# Nanobody variants against a Kaistia phage tail assembly chaperone

The target is a phage tail assembly chaperone from Kaistia, or possibly one domain of it.

Target sequence: MATREDPDEATRFVWDAFWCLTTDRPVGFATGPIPWTAIDRFAIRHRLDDADSFERFHALIRAMDSTYLDHLEREREKARKDQPHNGNA

Starting nanobody, numbered sequentially along the chain: QVQLQESGGGLVQPGGSLRLSCAASGDISSIFGLGWYRQSPGKQRELVATILGGGTTYHVYSVKGRFTISRENAKNAWYLQMNSLKPEDTGVYYCHASLFDGGESWGQGTQVTVSS

Backbone model:
């Protein structure tokens, strides 16, 4: 009870957390979401262990992750459509 | 690369309002999220508000209900509407972009002074 992160002071922390957690995505050709278990373990390590603090942290990480994955999908579609067709001149 | 330019700072009386603008140029599609930070004299730079590319916003508790971050997609511009200003809000306000590659970009800052 004596050591709880203030959400206002933790906002820069959440950005740093997102970039740390991005390495825990499934490995492969497709980019999957950051696993819930990675988010939970990160939160526990950093003393975000009451329900309210965890729910806020998790919601922010999920919003960042959704935004990031949407960006990656757009970049993949852009690359597919921009693929040159090598026809004879 | 993203370049950011703030505007809209100035001198205002307590209780007054100000609207800050951040114009972005360069690779706009690389912007993951945009934030406003402020630095009061003798203090460290602190986050004020942020908005993600998907539209999710966050405001620190000291400004919640008084400041509103928003964006105008057509102009590649972001705004911080500041209402009910207090002397404690005085400082240099910086626009900050977090990029999808993990990089970041800062504006040069705009002075906001709230003085009775």

All structures and binding outcomes described here are predicted by computation, and none has been measured.

## 1. Y58F

Y58F increases predicted affinity over the starting design. The binder's residue 58, in CDR2, rests against the target's Leu60 with or without its hydroxyl, and the binder's framework Tyr61 gains a contact with the target's Arg56. A less polar ring plausibly suits the leucine surface better. This variant becomes the template, the best design so far, on which further swaps are made and judged.

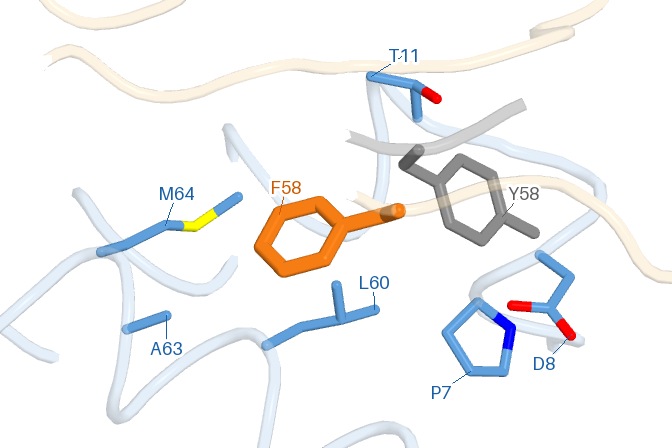
Y58F near the target's Thr11, Leu60, Ala63 and Met64, with the old side chain in gray, the new one in orange and target residues in blue. Dashes in these pictures mark polar contacts in a single prediction; a bond that most other predictions lack is treated as absent in the text.

## 2. F100V

Predicted affinity decreases sharply with F100V. In the template, Phe100 of CDR3 lies against the target's Thr67, Tyr68 and His71, which sit along one helix. The variant cannot be placed on the target with confidence, so its contacts are unknown. Valine is probably too short to cover this patch, and the template keeps Phe100.

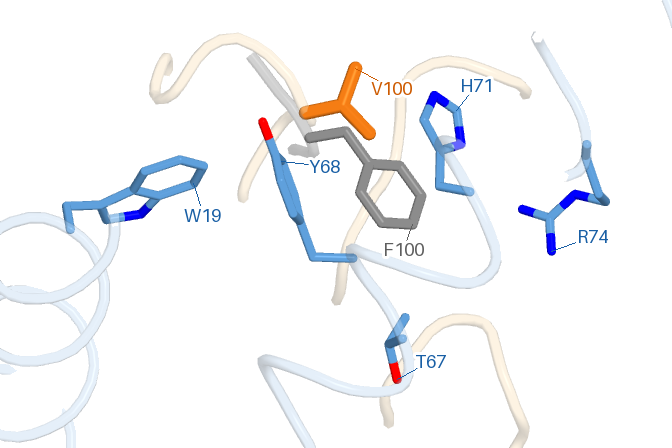
F100V beside the target's Thr67, Tyr68 and His71.

## 3. F100I

F100I is also expected to hurt badly, and it is not kept. No reliable binding geometry emerges. Isoleucine is longer than valine and strongly hydrophobic, but it lacks the flat face that Phe100 presents to the target's Tyr68 and His71. Hydrophobicity alone therefore seems insufficient here.

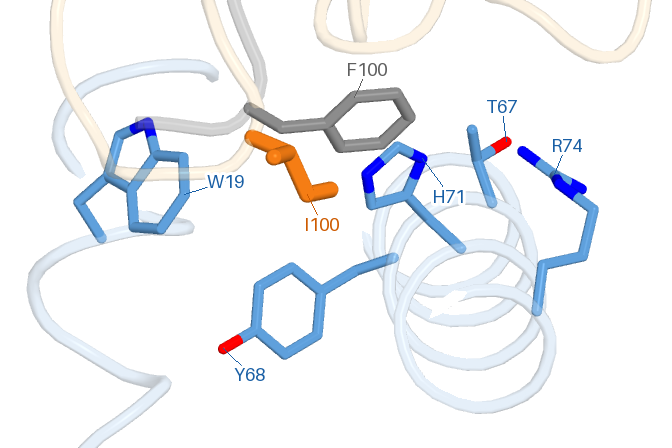
F100I with the target's Thr67, Tyr68, His71 and Arg74.

## 4. F58W + L99V + G102W

Together, F58W + L99V + G102W cause a large decrease in predicted affinity. In the template, Phe58 meets the target's Leu60, while Leu99 and Gly102 of CDR3 only graze the target's Trp19. The variant has no dependable pose. The added tryptophans could crowd the interface, or the CDR3 swaps could reshape that loop, but the effects cannot be separated. None is retained.

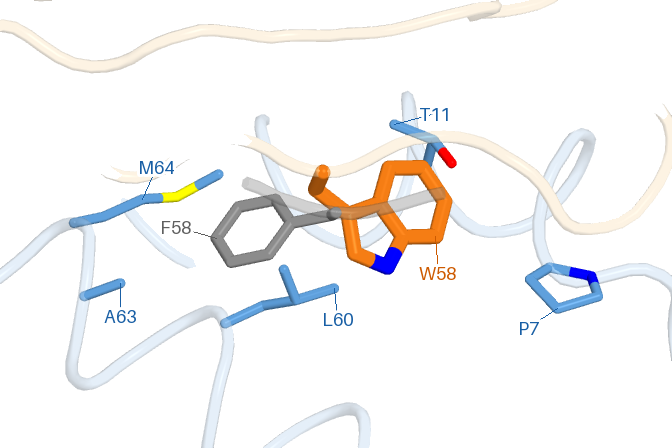
F58W near the target's Thr11, Leu60, Ala63 and Met64.

## 5. F32V

F32V is expected to hurt severely. The binder's Phe32, in CDR1, fills a largely hydrophobic patch formed by the target's Trp15, Phe18, Trp19, Met64, Thr67 and Tyr68. With valine, the modelled arrangement becomes uncertain. A short side chain that branches close to the backbone probably leaves much of this patch unfilled, and Phe32 stays.

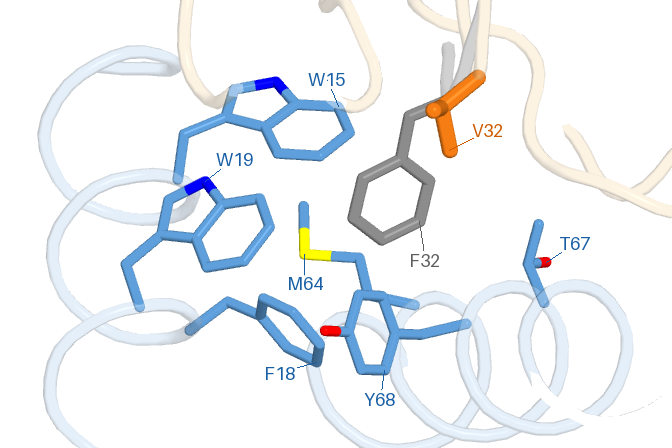
F32V laid onto the earlier design's pose, among the target's Trp15, Phe18, Trp19 and Tyr68.

## 6. G54D

With G54D, predicted affinity is essentially unchanged. The binder's Gly54, in CDR2, brushes the target's Thr67, and aspartate makes similarly faint contact with Thr67 and Ala63. The carboxylate finds no bonding partner on the target, which suggests an edge position that tolerates a charge without profiting from it. The template remains as it is.

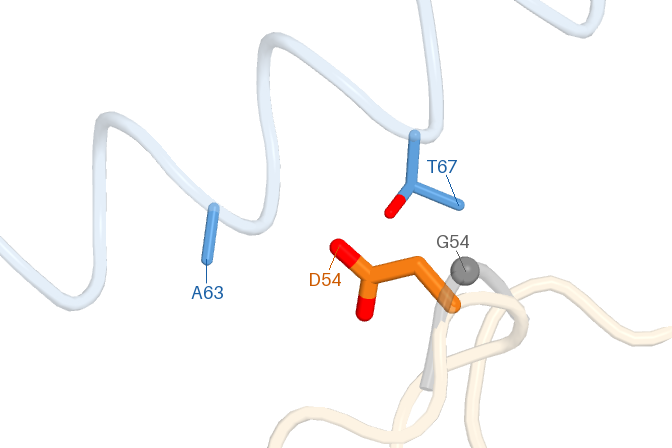
G54D next to the target's Ala63 and Thr67.

## 7. F58Y + S98K + G102D

The combination F58Y + S98K + G102D decreases predicted affinity and is dropped. The binder's Tyr58 still meets the target's Leu60, and Lys98 in CDR3 lies against the target's Trp15, as serine did. Asp102 turns a marginal contact with the target's Trp19 into close packing and a hydrogen bond.

However, the binder shifts, losing the hydrogen bond from its Tyr61 to the target's Arg56 and the salt bridge from its Glu104 to the target's Arg12. These losses may outweigh the new bond, and undoing the swap from variant 1 probably contributes too.

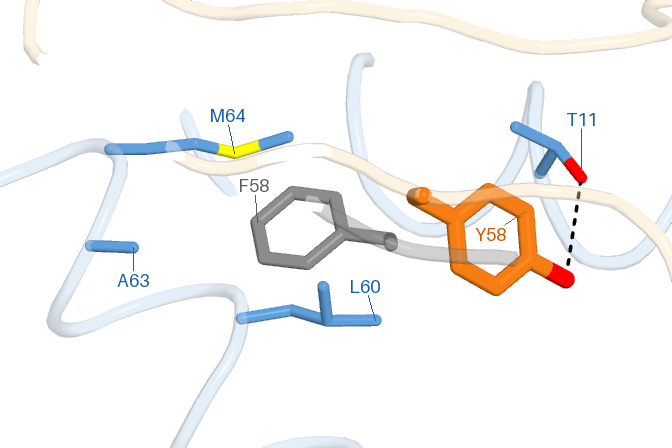
F58Y with the target's Thr11, Leu60, Ala63 and Met64.

## 8. F58I

F58I leaves predicted affinity about level. The binder's residue 58 trades its contact with the target's Leu60 for one with Ala63, and the binder's Tyr61 loses both its packing and its hydrogen bond with the target's Arg56. The contacts do not explain why these losses cost so little, although a nonpolar residue here evidently need not be aromatic. The template retains Phe58.

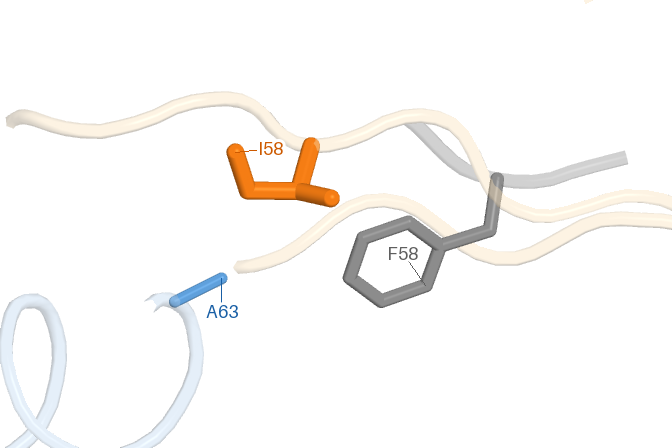
F58I beside the target's Ala63, with the old binder laid onto the new pose.

## 9. F100H

A steep decrease in predicted affinity follows F100H, so the swap is discarded. The contacts of the binder's Phe100 with the target's Thr67, Tyr68 and His71 give way to an unresolved binding mode. Histidine is flat and aromatic, but its ring is smaller and more polar. Taken with valine and isoleucine, this suggests a need for a larger ring with a nonpolar face.

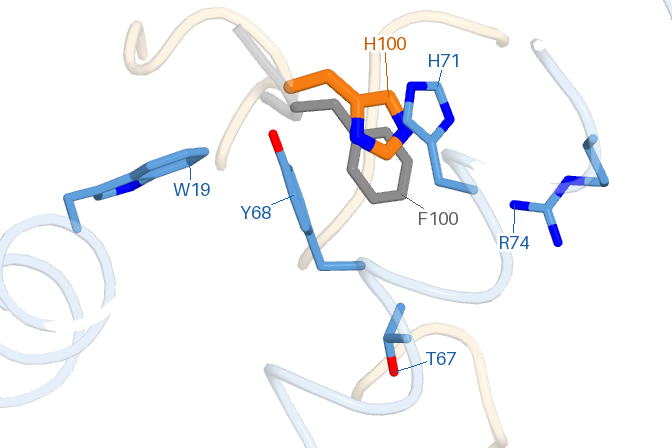
F100H laid onto the earlier design's pose, near the target's Thr67, Tyr68 and His71.

## 10. G54F

G54F is expected to make little difference. Where the binder's glycine skimmed the target's Thr67, phenylalanine makes no consistent contact with the target. The binder's Thr56 also leaves the target's Ala63, and its Tyr61 disengages from the target's Arg56, at no apparent cost. The ring seems to find no surface to bury itself against, and it is not adopted.

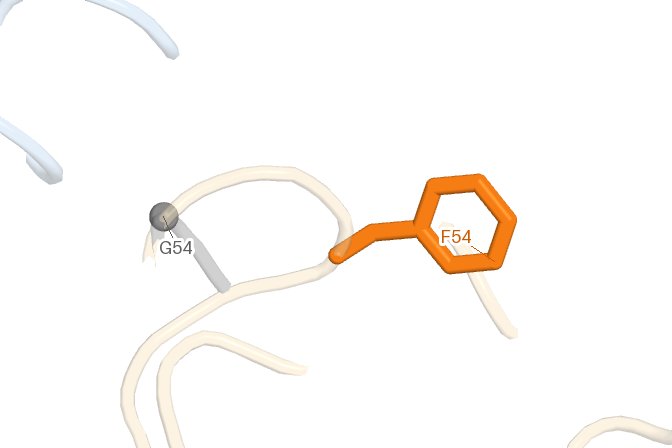
G54F with the old binder laid onto the new pose and no target residue close enough to be drawn.

## 11. F32T + G54I + F58W

F32T + G54I + F58W is expected to hurt greatly, and the template is unchanged. The variant does not settle into a trustworthy pose. Threonine is shaped like valine and is more polar, so it is a likely poor substitute for the binder's Phe32 among the target's Trp15, Phe18 and Trp19. The CDR2 swaps, near the target's Thr67 and Leu60, may share responsibility.

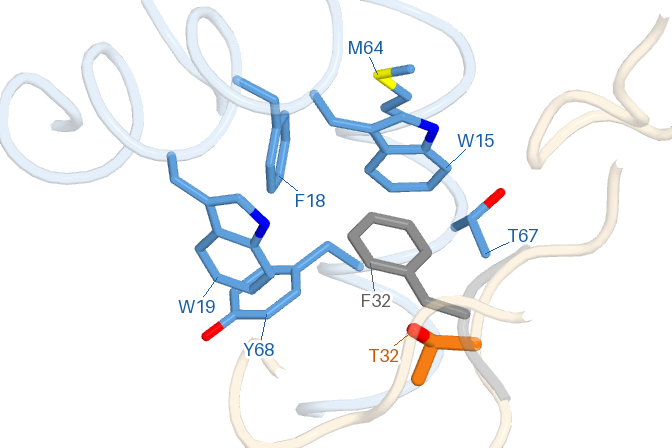
F32T laid onto the earlier design's pose, with the target's Trp15, Phe18, Trp19 and Met64.

## 12. G33N + L52Q + G102S

Predicted affinity decreases markedly for G33N + L52Q + G102S, and all are set aside. The template's Leu52, in CDR2, nestles against the target's Trp15, Ala63 and Met64, while its Gly33 and Gly102 lie at the fringes of the target's Trp15 and Trp19, respectively. The variant's placement is too uncertain to assign contacts. Polar amides may suit the surface around Trp15 poorly, but no swap here is tested alone.

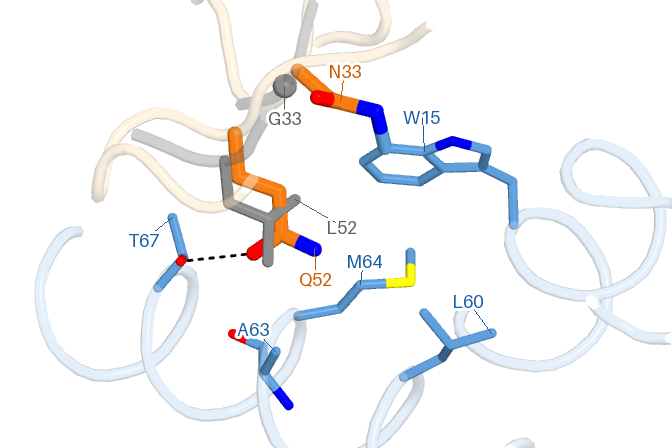
L52Q and G33N near the target's Trp15, Ala63 and Met64.

## 13. F32I

On its own, F32I greatly decreases predicted affinity and is not carried forward. No convincing complex is modelled. Isoleucine, like valine and threonine, branches at its first side-chain carbon. That shape may keep it from reaching into the patch between the target's Trp15, Phe18, Trp19 and Tyr68 as the binder's Phe32 does.

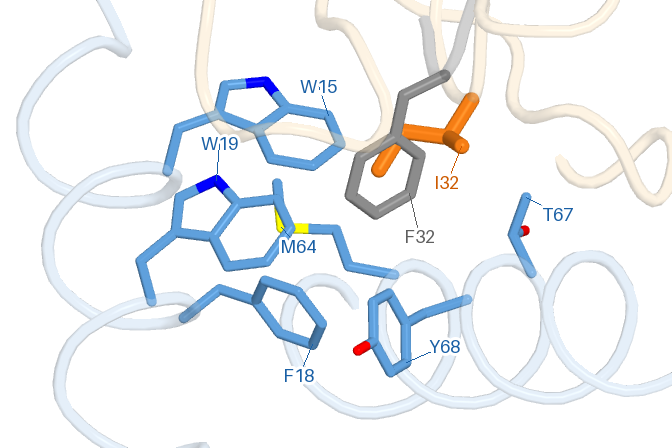
F32I among the target's Trp15, Phe18, Trp19, Met64 and Tyr68.

## 14. G33F + G54L + F58L

G33F + G54L + F58L is expected to hurt substantially. The binder's Phe33, in CDR1, presses against the target's Trp15 and Met64, but Leu54 has no lasting contact and Leu58 only grazes the target's Leu60 and Ala63.

The binder also moves. Its Leu52 leaves the target's Trp15, its Thr56 leaves Ala63, and its Tyr61 loses the hydrogen bond to Arg56. The new ring may displace Leu52 instead of adding to the interface, although the other swaps cloud that reading. The template stands.

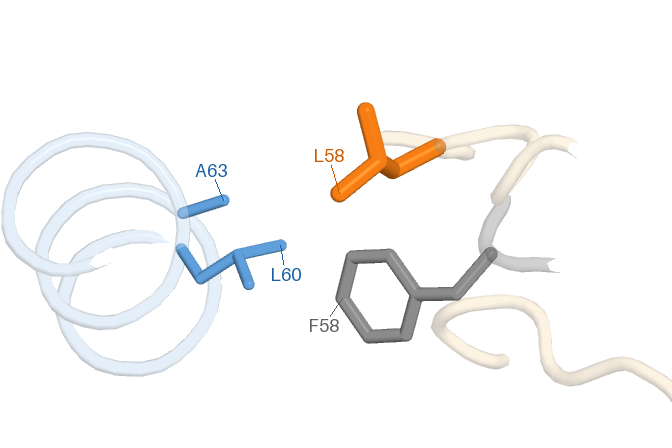
F58L near the target's Leu60 and Ala63, with the old binder laid onto the new pose.

## 15. G53A

G53A is expected to help. The binder's residue 53, in CDR2, makes only light contact with the target's Thr67 both before and after, so the contacts do not account for the gain. Alanine restricts the backbone more than glycine and might steady the loop. The new template carries Y58F + G53A.

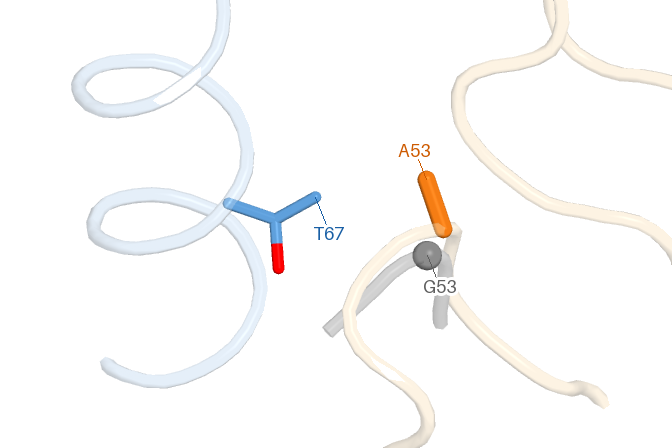
G53A beside the target's Thr67.

## 16. F32I + H59K + S98G

With F32I + H59K + S98G, predicted affinity decreases heavily. The binder's Ile32 reaches the target's Trp15, Thr67 and Tyr68 but misses Phe18, Trp19 and Met64. In CDR2, Lys59 lacks the backbone hydrogen bond that His59 made to the target's Arg56. Gly98 keeps only a faint contact with the target's Trp15, and the binder's Thr50 loses that tryptophan as the pose shifts.

Poorer coverage of the aromatic patch is a plausible cause, consistent with the result for F32I alone. None of these swaps is kept.

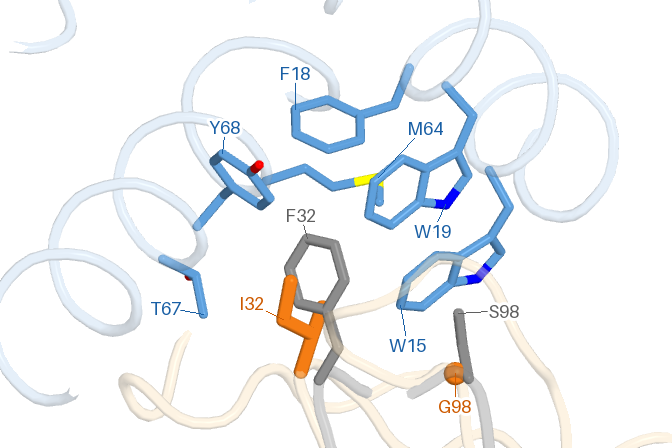
F32I and S98G with the target's Trp15, Phe18, Trp19 and Tyr68.

## 17. F32L + G54S + F100Y

F32L + G54S + F100Y increases predicted affinity, and all are kept. The binder's Leu32 gives up the target's Met64 but holds Trp15, Phe18, Trp19, Thr67 and Tyr68. Leucine branches farther from the backbone than isoleucine, which may explain its better reach. The binder's Tyr100 keeps a large ring against the target's Tyr68 and His71 but releases Thr67, which the binder's Ser54 now touches and hydrogen-bonds.

Elsewhere, the binder's Phe58 gains the target's Thr11 and Arg56, and its Tyr61 gains the target's Pro7. The salt bridge from the binder's Glu104 to the target's Arg12 is lost. Because the swaps arrive together, none can be credited individually.

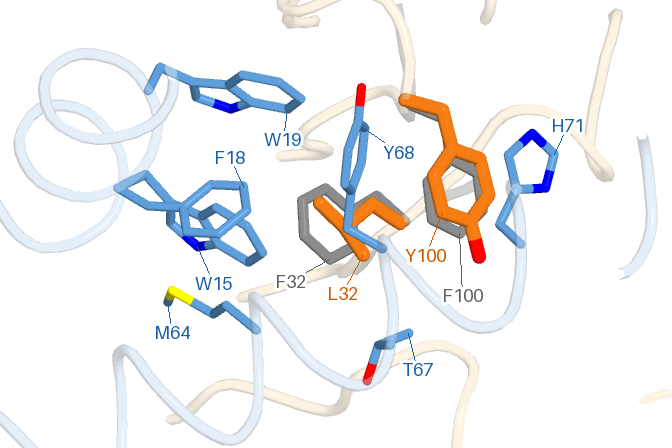
F32L and F100Y with the target's Trp15, Phe18, Trp19, Tyr68 and His71.

## The final design

The best design overall is variant 17, which carries F32L + G53A + G54S + Y58F + F100Y. Its predicted affinity is far higher than that of the starting nanobody, and its interface is modelled with confidence.

Final sequence: QVQLQESGGGLVQPGGSLRLSCAASGDISSILGLGWYRQSPGKQRELVATILASGTTFHVYSVKGRFTISRENAKNAWYLQMNSLKPEDTGVYYCHASLYDGGESWGQGTQVTVSS

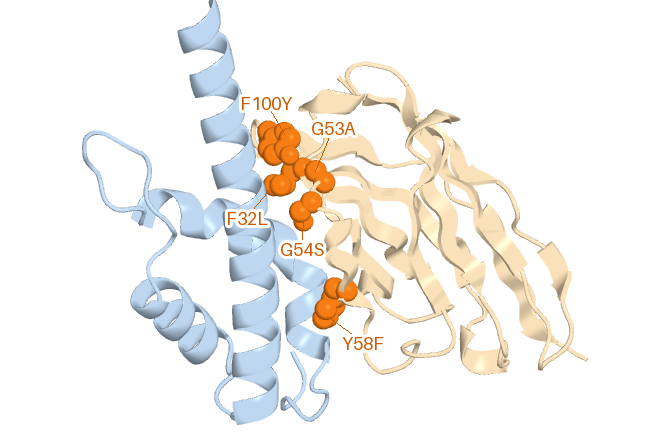
The final complex, with the target in pale blue, the binder in pale orange and the side chains that differ from the start as orange spheres.

## What this target wants from a binder

The predictions favor a binder that covers the target's helical, aromatic surface. Binder position 32 needs a hydrophobic side chain that reaches the target's Trp15, Phe18, Trp19 and Tyr68, either phenylalanine or, with the final design's other swaps, leucine. Position 100 favors phenylalanine or tyrosine against the target's Tyr68 and His71. The binder's Leu52, His96 and Ser98 further enclose the target's Trp15, and Ser98 hydrogen-bonds to its Trp19.

In CDR2, the predictions favor alanine at 53 and a nonpolar residue at 58, where phenylalanine and isoleucine perform similarly. Position 54 is tolerant, and serine there can bond to the target's Thr67. The binder's His59 and Tyr61 hydrogen-bond to the target's Arg56, while its framework residues Leu47, Val60 and Tyr61 together cover the target's Pro7, Asp8 and Arg12.

The clearest choices to avoid are valine or isoleucine at binder position 32 and valine, isoleucine or histidine at 100. Tryptophan at 58, glutamine at 52 and larger residues at 33 are suspect, though they appear only in combinations. A new contact is not expected to help if the binder has to abandon its existing fit around the aromatic patch to make it.